Target, a toxin from Pseudomonadota: MKRIRLTPRALQDLDDIADYSLVAWGERQTAQYLADFEKRFQWLAENALLGRSRDEVAPGYRSIRQGSHLIFYVTEGETVVVIGVPHMSRDIEAYFSE

Starting antibody Fv: VH: EVQLVESGGGLVQPGGSLRLSCAASGFTSLFYSTHWVRKAPGKGLEWVARIRSLSGSTRYADSVKGRFTISADTSKNTAYLQMNSLRAEDTAVYYCSRNNLTGGPGLDYWGQGTLVTVSS VL: DIQMTQSPSSLSASVGDRVTITCRASQDISNYLAWYQEKPGKAPKLLIYSADDLQSGVPSRFSGSRSGTDFTLTISSLQPEDFATYYCQQYKGYTWTFGQGTKVEIK

Predicted structure:
Amino acid sequence: MKRIRLTPRALQDLDDIADYSLVAWGERQTAQYLADFEKRFQWLAENALLGRSRDEVAPGYRSIRQGSHLIFYVTEGETVVVIGVPHMSRDIEAYFSE
Amino acid sequence: EVQLVESGGGLVQPGGSLRLSCAASGFTSLFYSTHWVRKAPGKGLEWVARIRSLSGSTRYADSVKGRFTISADTSKNTAYLQMNSLRAEDTAVYYCSRNNLTGGPGLDYWGQGTLVTVSS
Amino acid sequence: DIQMTQSPSSLSASVGDRVTITCRASQDISNYLAWYQEKPGKAPKLLIYSADDLQSGVPSRFSGSRSGTDFTLTISSLQPEDFATYYCQQYKGYTWTFGQGTKVEIK
Repeated sequence: MKRIRLTPRALQDLDDIADYSLVAWGERQTAQYLADFEKRFQWLAENALLGRSRDEVAPGYRSIRQGSHLIFYVTEGETVVVIGVPHMSRDIEAYFSE
Repeated sequence: EVQLVESGGGLVQPGGSLRLSCAASGFTSLFYSTHWVRKAPGKGLEWVARIRSLSGSTRYADSVKGRFTISADTSKNTAYLQMNSLRAEDTAVYYCSRNNLTGGPGLDYWGQGTLVTVSS
Repeated sequence: DIQMTQSPSSLSASVGDRVTITCRASQDISNYLAWYQEKPGKAPKLLIYSADDLQSGVPSRFSGSRSGTDFTLTISSLQPEDFATYYCQQYKGYTWTFGQGTKVEIK
């Protein structure tokens, strides 16, 4: 079972998701959406190789969909590093050009 | 079993400083906010500040803005309230509280409180 | 800041009474309102969230309601353990605010 580490960008993305979801959906739906993220992170700790390869972004990058978002991550030894959590409608190249 | 334990309260002179700590244990959620709420003698509850777990986004009540700073060390599961330029009206029991956003809204977890006395 | 005006400030009641506490917000807060119970020497306890949702472990004699910016906490049949101070609290605004509290005392 690998550890999960979130980059500063991933942490900010998740906080923005929480804020947006509270305004857009209210607290009940937001609670479920965030709980599903937590389950997905637990799943990634054991299933990191099952994400879609994203070598076009950077070598070793993978992604998995969660709700309306994509979780981008890389595996470093016994750690899954979550790099970012953009909305699936985002221009991925623009998101990573920063 | 989930717990929040406040510490750092005590007696301080007006204009002084104090740092409160809130140690959390037994929590597993990534999505939470930590709040400070105070109760002055003979007064009701007053919300003071909050910090979000992930980005560290902060908010403050107007009564403490510019004087108090909330912070967190997520690796230690601990939040802090740095209180500067203390005034007599800051005398209160200070509670830390947590809202786990995945469990619904509201301050559903509370510590035992720590007393801050600002003696004029 | 959003102001919460709570009434009454205190009331006396007997075991078995129906108790109603009212809270008015100074502007629209949707259903972003919670109710707390506070007893001397103890931390507050969340009773109701989202105006009318009962927190897990809270007895069903507690209920909440909303009409516009008016919110009500009802205790359908007061029990000895319900003598406490009750606070409403809004969490819609940038800053969160409590009502001034309602002390429920034995008659």

The site is mostly helical, with a hydrophobic patch (Leu11, Leu14, Leu34, Phe37, Phe41) and several acidic residues (Asp15, Asp19, Glu27, Glu38). Antibody residues are marked HC (heavy chain) or LC (light chain) and numbered sequentially along each chain; unmarked residues are the target's.

All structures and binding effects here are computed, not measured, and may be mistaken. Each candidate is compared with the reference, the best design so far.

Q: HC Ser29 hydrogen-bonds to Glu38, while HC Arg52 touches Asp15 and salt-bridges Asp19. What do HC S29D and R52K do?

A: Predicted binding is weaker, and the candidate cannot be placed reliably. An aspartate may repel Glu38, though either mutation could be responsible.

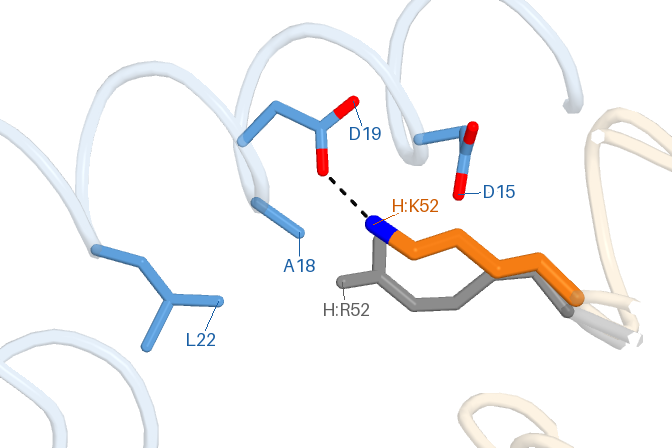
HC R52K near Asp15 and Asp19, with the old side chain gray, the new one orange and target residues blue. Each close-up shows one of several predicted models, with close polar atoms joined by dashes; the discussion ignores those that don't recur across predictions.

Q: HC Phe31 lies against Leu14, Leu34, Phe37 and Glu38, and HC Pro105 against Glu27. How do HC F31V and P105S fare?

A: The candidate ranks lower, with an uncertain binding mode. Valine probably cannot fill the ring's hydrophobic space, but the serine may also contribute.

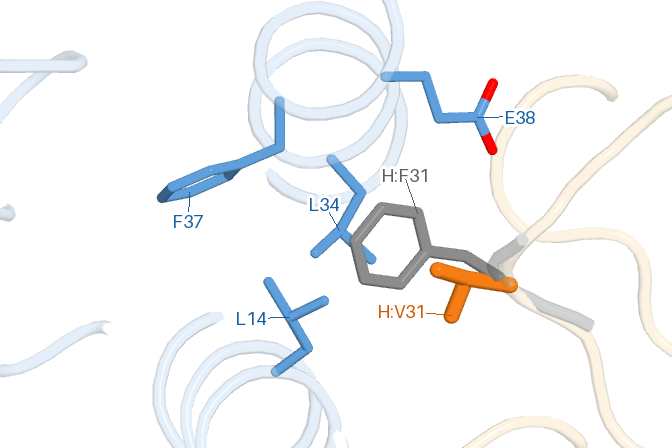
HC F31V among Leu14, Leu34, Phe37 and Glu38.

Q: What about HC P105L alone, replacing the CDR-H3 proline that touches Glu27?

A: It is predicted to bind more tightly and becomes the reference. The leucine keeps Glu27, reaches Leu22 and forms a backbone hydrogen bond to Glu27, while LC Tyr32 gains contact with Gly26. Longer hydrophobic reach and a backbone NH, which proline lacks, likely explain the gain.

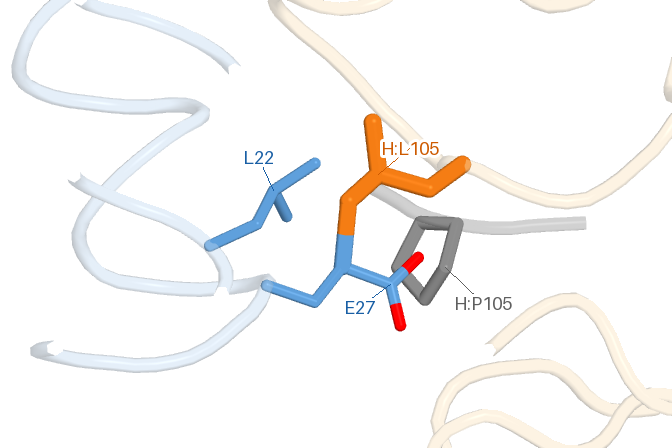
HC P105L beside Leu22 and Glu27.

Q: HC Arg52 now salt-bridges Asp15 and Asp19, and HC Leu105 contacts Leu22 and Glu27. What follows from HC R52K with L105P?

A: The predicted effect is negative. Lysine keeps both salt bridges, but proline gives up Leu22 and the backbone hydrogen bond, which could account for the decline by itself.

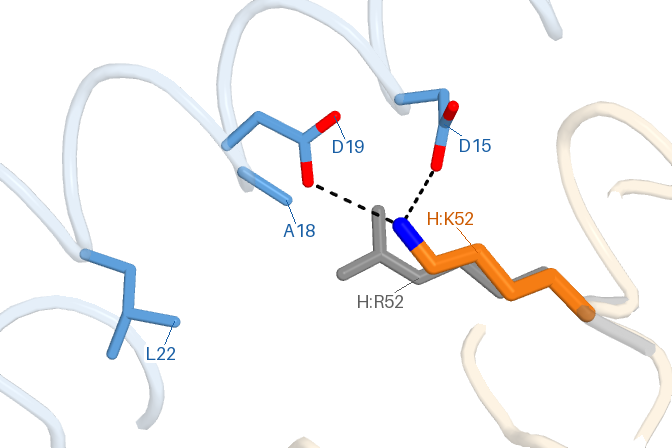
HC R52K with Asp15 and Asp19.

Q: HC Phe31 sits in the hydrophobic patch, and HC Ser55 touches Gln12 and hydrogen-bonds to Asp15. What if HC F31V is paired with S55H?

A: Predicted binding is much weaker, and no dependable complex emerges. Valine may leave a cavity, and histidine may crowd the helix.

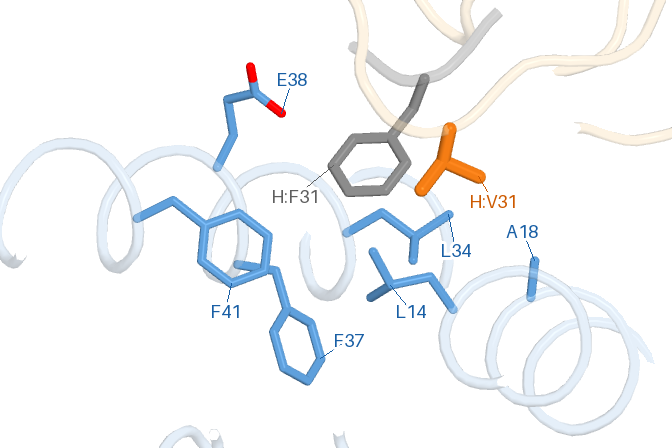
HC F31V facing Leu14, Leu34, Phe37 and Phe41.

Q: HC Leu30 contacts Leu6, Glu38 and Phe41, whereas LC Asp52 only grazes Arg28. How do HC L30I and LC D52G compare?

A: They are expected to help, and both are carried forward. Isoleucine keeps Leu6, Phe41 and a backbone hydrogen bond to Glu38, with less packing against Glu38. The glycine has no lasting target contact. These contacts do not explain the gain.

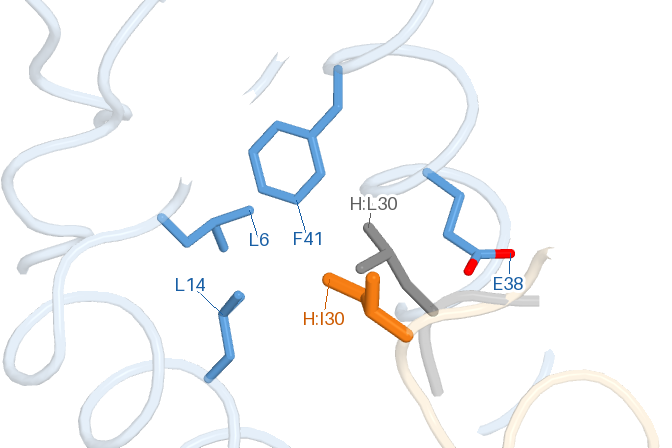
HC L30I near Leu6, Glu38 and Phe41.

Q: LC Gly52 stays clear of the target, and LC Asp53 salt-bridges Arg28. What comes of LC G52D with D53T?

A: This candidate ranks higher and is the new reference. Neither new residue holds a target contact, so the salt bridge appears dispensable, though the source of the improvement is unclear.

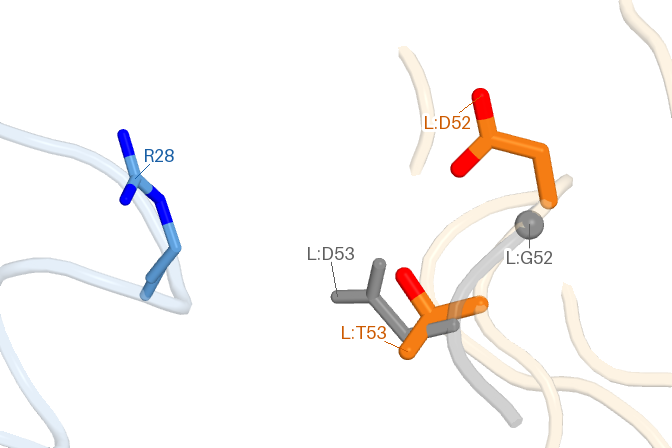
LC G52D and D53T near Arg28.

Q: HC Ser55 hydrogen-bonds to Asp15, and LC Ser50 to Glu27. What happens with HC S55H and LC S50H?

A: The candidate is predicted to bind far more weakly, with no trustworthy placement. Bulky rings may not fit where small hydroxyl groups meet these carboxylates, although neither mutation is tested alone.

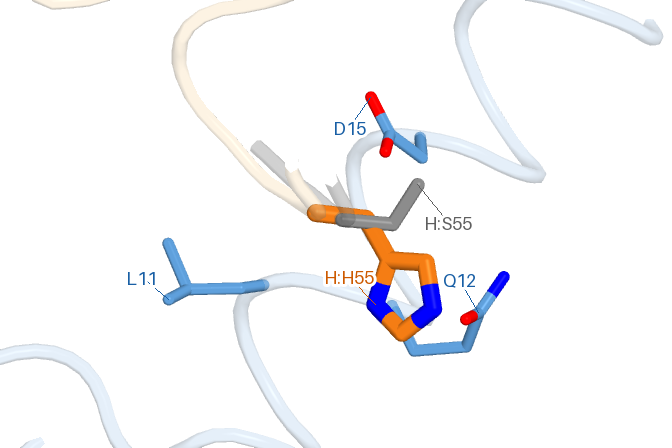
HC S55H beside Leu11, Gln12 and Asp15.

Q: HC Leu105 rests against Leu22 and Glu27. What does HC L105F do?

A: It is expected to hurt. Phenylalanine keeps the same partners and the backbone hydrogen bond, so the contacts offer no explanation. Perhaps the flat ring fits less well than a branched chain.

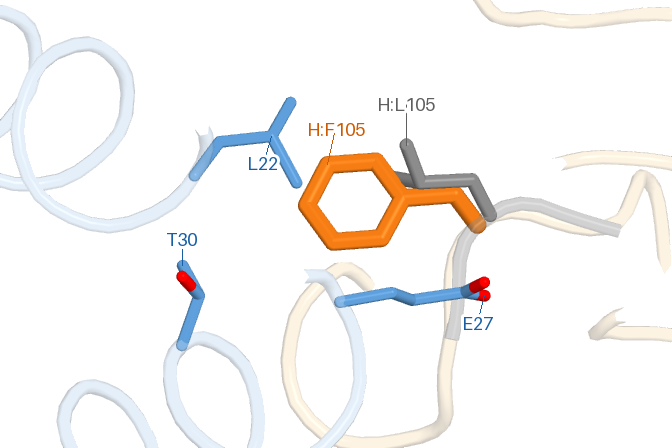
HC L105F with Leu22, Glu27 and Thr30.

Q: HC Gly103 brushes Ala31, and HC Gly106 brushes Glu27. How about HC G103L and G106A?

A: Predicted binding is about the same, and the reference stays. Both new residues remain marginal to the interface, and HC Leu101 loses its contact with Leu34. The added side chains seem to find little to grip.

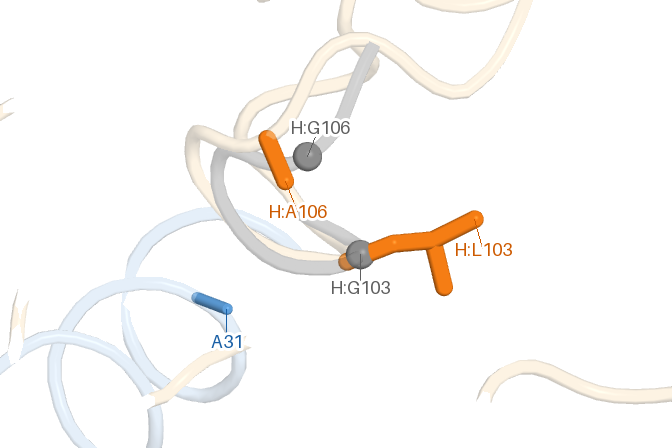
HC G103L and G106A near Ala31.

Q: HC Leu54 contacts Leu11, Leu14 and Asp15, next to the bond from HC Ser55 to Asp15. What is the effect of HC L54W and S55L?

A: The predicted effect is strongly negative, and the binding mode is unresolved. Tryptophan may overfill the space, while leucine has no hydroxyl to offer Asp15.

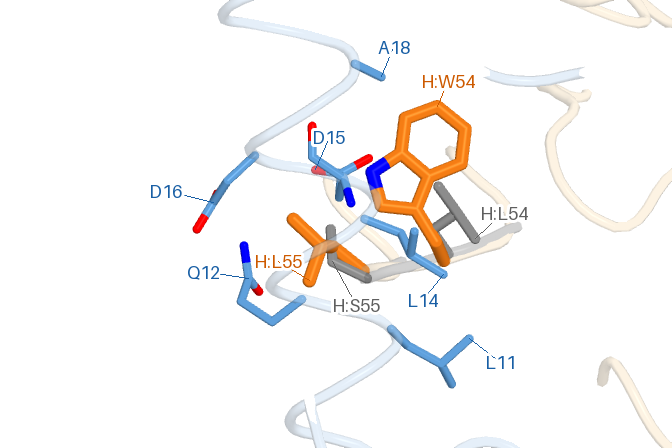
HC L54W and S55L, laid onto the reference's pose, near Leu11, Gln12, Leu14 and Asp15.

Q: HC Ile30 touches Leu6 and Phe41, and LC Tyr91 lies against Glu27 and hydrogen-bonds to it. Where do HC I30F and LC Y91R lead?

A: The candidate ranks far lower. Phenylalanine adds packing against Glu38, arginine salt-bridges Glu27, and hydrogen bonds appear from the HC Phe31 backbone to Glu38 and from LC Thr53 to Arg28. However, HC Leu105 moves toward Ala31, losing Leu22 and its backbone bond to Glu27. That disruption may outweigh the new contacts.

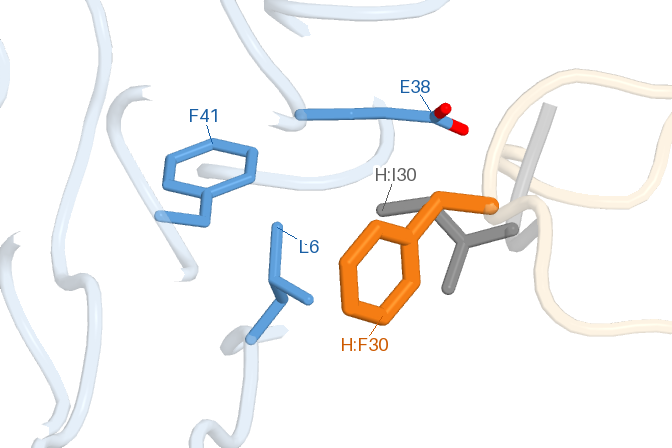
HC I30F among Leu6, Glu38 and Phe41.

Q: HC Ser33 has no regular target contact, and HC Ser55 meets Gln12 and Asp15. What do HC S33W and S55T bring?

A: Predicted binding is stronger, and both join the reference. Threonine keeps the Asp15 hydrogen bond and also reaches Leu11, plausibly through its extra methyl group. Tryptophan stays off the target but could help indirectly by shaping the loops. The gain comes despite HC Ile30 losing Leu6 and LC Tyr32 losing Glu27.

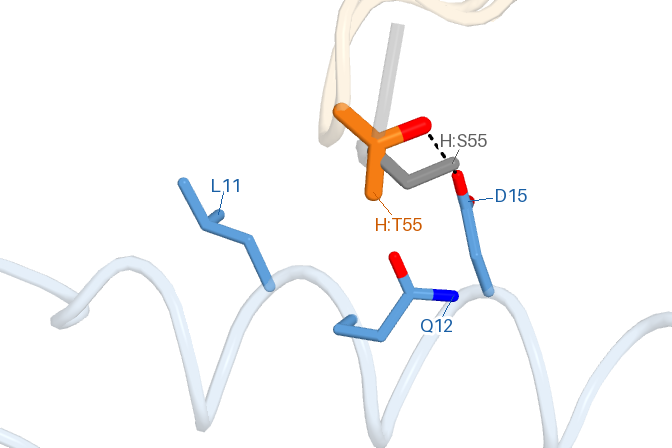
HC S55T with Leu11, Gln12 and Asp15.

Q: HC Trp33 does not engage the target, and HC Arg52 bridges Asp15 and Asp19. How do HC W33R and R52K fare?

A: They are predicted to bind more weakly. The new arginine salt-bridges Asp19 and lysine keeps both bridges, but HC Thr55 loses its hydrogen bond to Asp15. Extra charge pairing may not make up for a disturbed local arrangement.

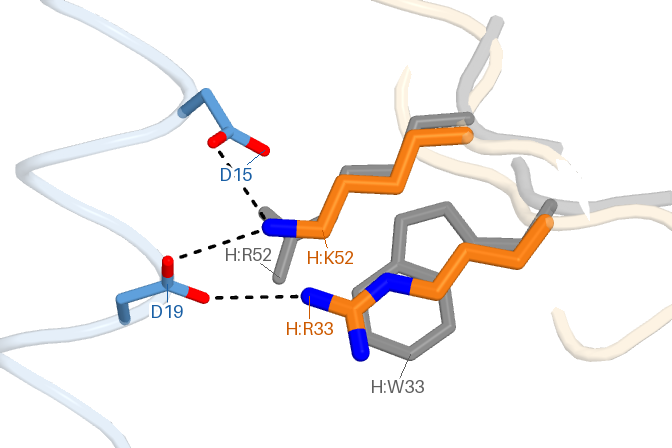
HC W33R and R52K near Asp15 and Asp19.

Q: With HC Arg52 still pairing with both aspartates and HC Leu105 contacting Leu22 and Glu27, what do HC R52K and L105P do in this reference?

A: The pair is expected to hurt. Lysine retains the bridges, while proline again forfeits Leu22 and the backbone bond, a likely cause. LC Tyr32 regains Glu27, but HC Ile30 loses Phe41 and HC Thr55 its bond to Asp15.

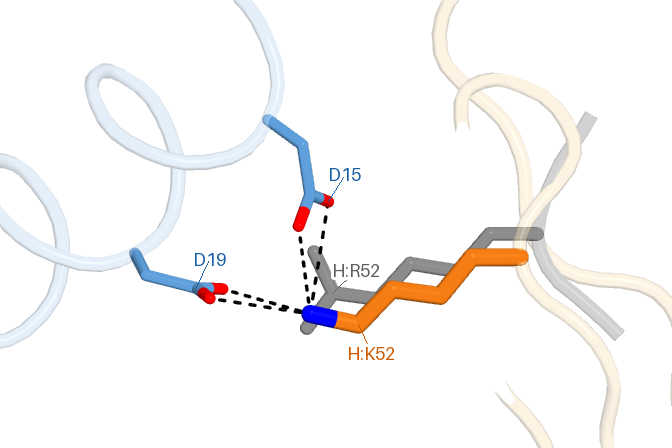
HC R52K facing Asp15 and Asp19.

Q: HC Leu101 touches Leu34, and HC Gly104 skims Glu27 and Ala31. What about HC L101M with G104E?

A: Predicted binding is much weaker, and the complex cannot be modelled with confidence. Glutamate may bring both crowding and like charge next to Glu27; the methionine's share is unknown.

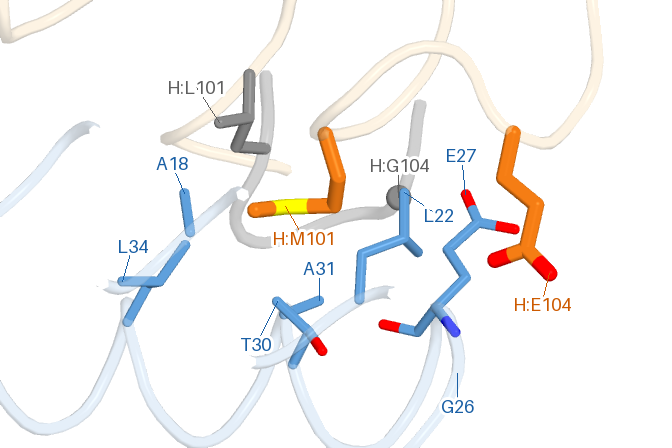
HC L101M and G104E near Glu27, Ala31 and Leu34.

Q: HC Thr55 contacts Leu11 and Gln12 and hydrogen-bonds to Asp15. What does HC T55Q do?

A: It ranks lower. Glutamine loses Leu11, and the hydrogen bond to Asp15 now involves backbone. This suggests that a compact hydroxyl side chain suits the position, in line with the histidine and leucine candidates.

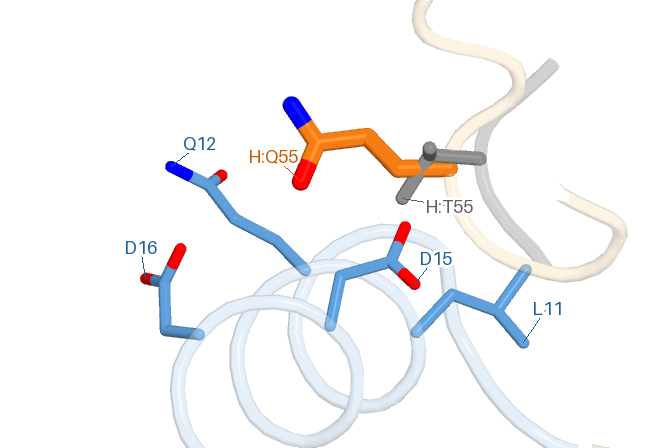
HC T55Q beside Leu11, Gln12 and Asp15.

Q: Which design is best overall?

A: It carries HC L30I, S33W, S55T and P105L, plus LC D53T. It ranks far higher than the start, and its interface is modelled with confidence.

Its sequence: VH: EVQLVESGGGLVQPGGSLRLSCAASGFTSIFYWTHWVRKAPGKGLEWVARIRSLTGSTRYADSVKGRFTISADTSKNTAYLQMNSLRAEDTAVYYCSRNNLTGGLGLDYWGQGTLVTVSS VL: DIQMTQSPSSLSASVGDRVTITCRASQDISNYLAWYQEKPGKAPKLLIYSADTLQSGVPSRFSGSRSGTDFTLTISSLQPEDFATYYCQQYKGYTWTFGQGTKVEIK

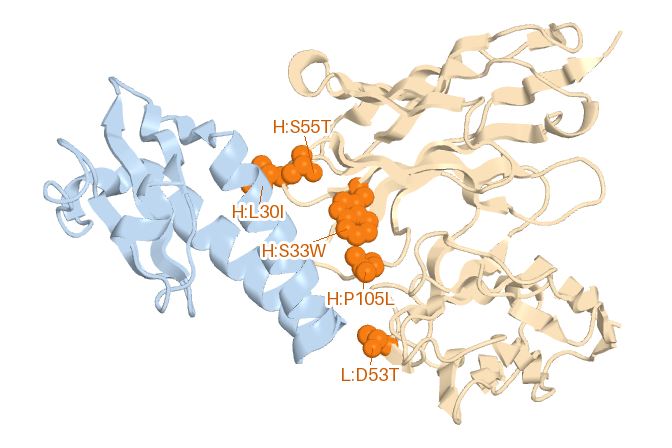
The final complex, with the target pale blue, the antibody pale orange and side chains that differ from the start as orange spheres.

Q: What does this target want from a binder?

A: The predictions favor hydrophobic coverage of the helical patch, with HC Phe31 against Leu14, Leu34 and Phe37, HC Ile30 against Phe41, HC Leu54 against Leu11 and Leu14, and HC Leu101 and HC Thr102 against Leu34. The clearest evidence is at HC 105, where leucine reaches Leu22, bonds to Glu27 through its backbone and outranks both proline and phenylalanine.

Around that core, they favor well-placed partners for the acids. HC Thr55 meets Asp15, HC Arg52 meets Asp15 and Asp19, HC Ser29 meets Glu38, and LC Ser50 and LC Tyr91 meet Glu27. A salt bridge to Arg28 seems unnecessary.

They disfavor long or bulky side chains at HC 55. With less certainty, since these mutations come only in pairs, they also disfavor shrinking HC Phe31, enlarging HC Leu54 or LC Ser50, putting lysine at HC 52, placing acids beside Glu27 or Glu38, and adding salt bridges at the expense of existing contacts.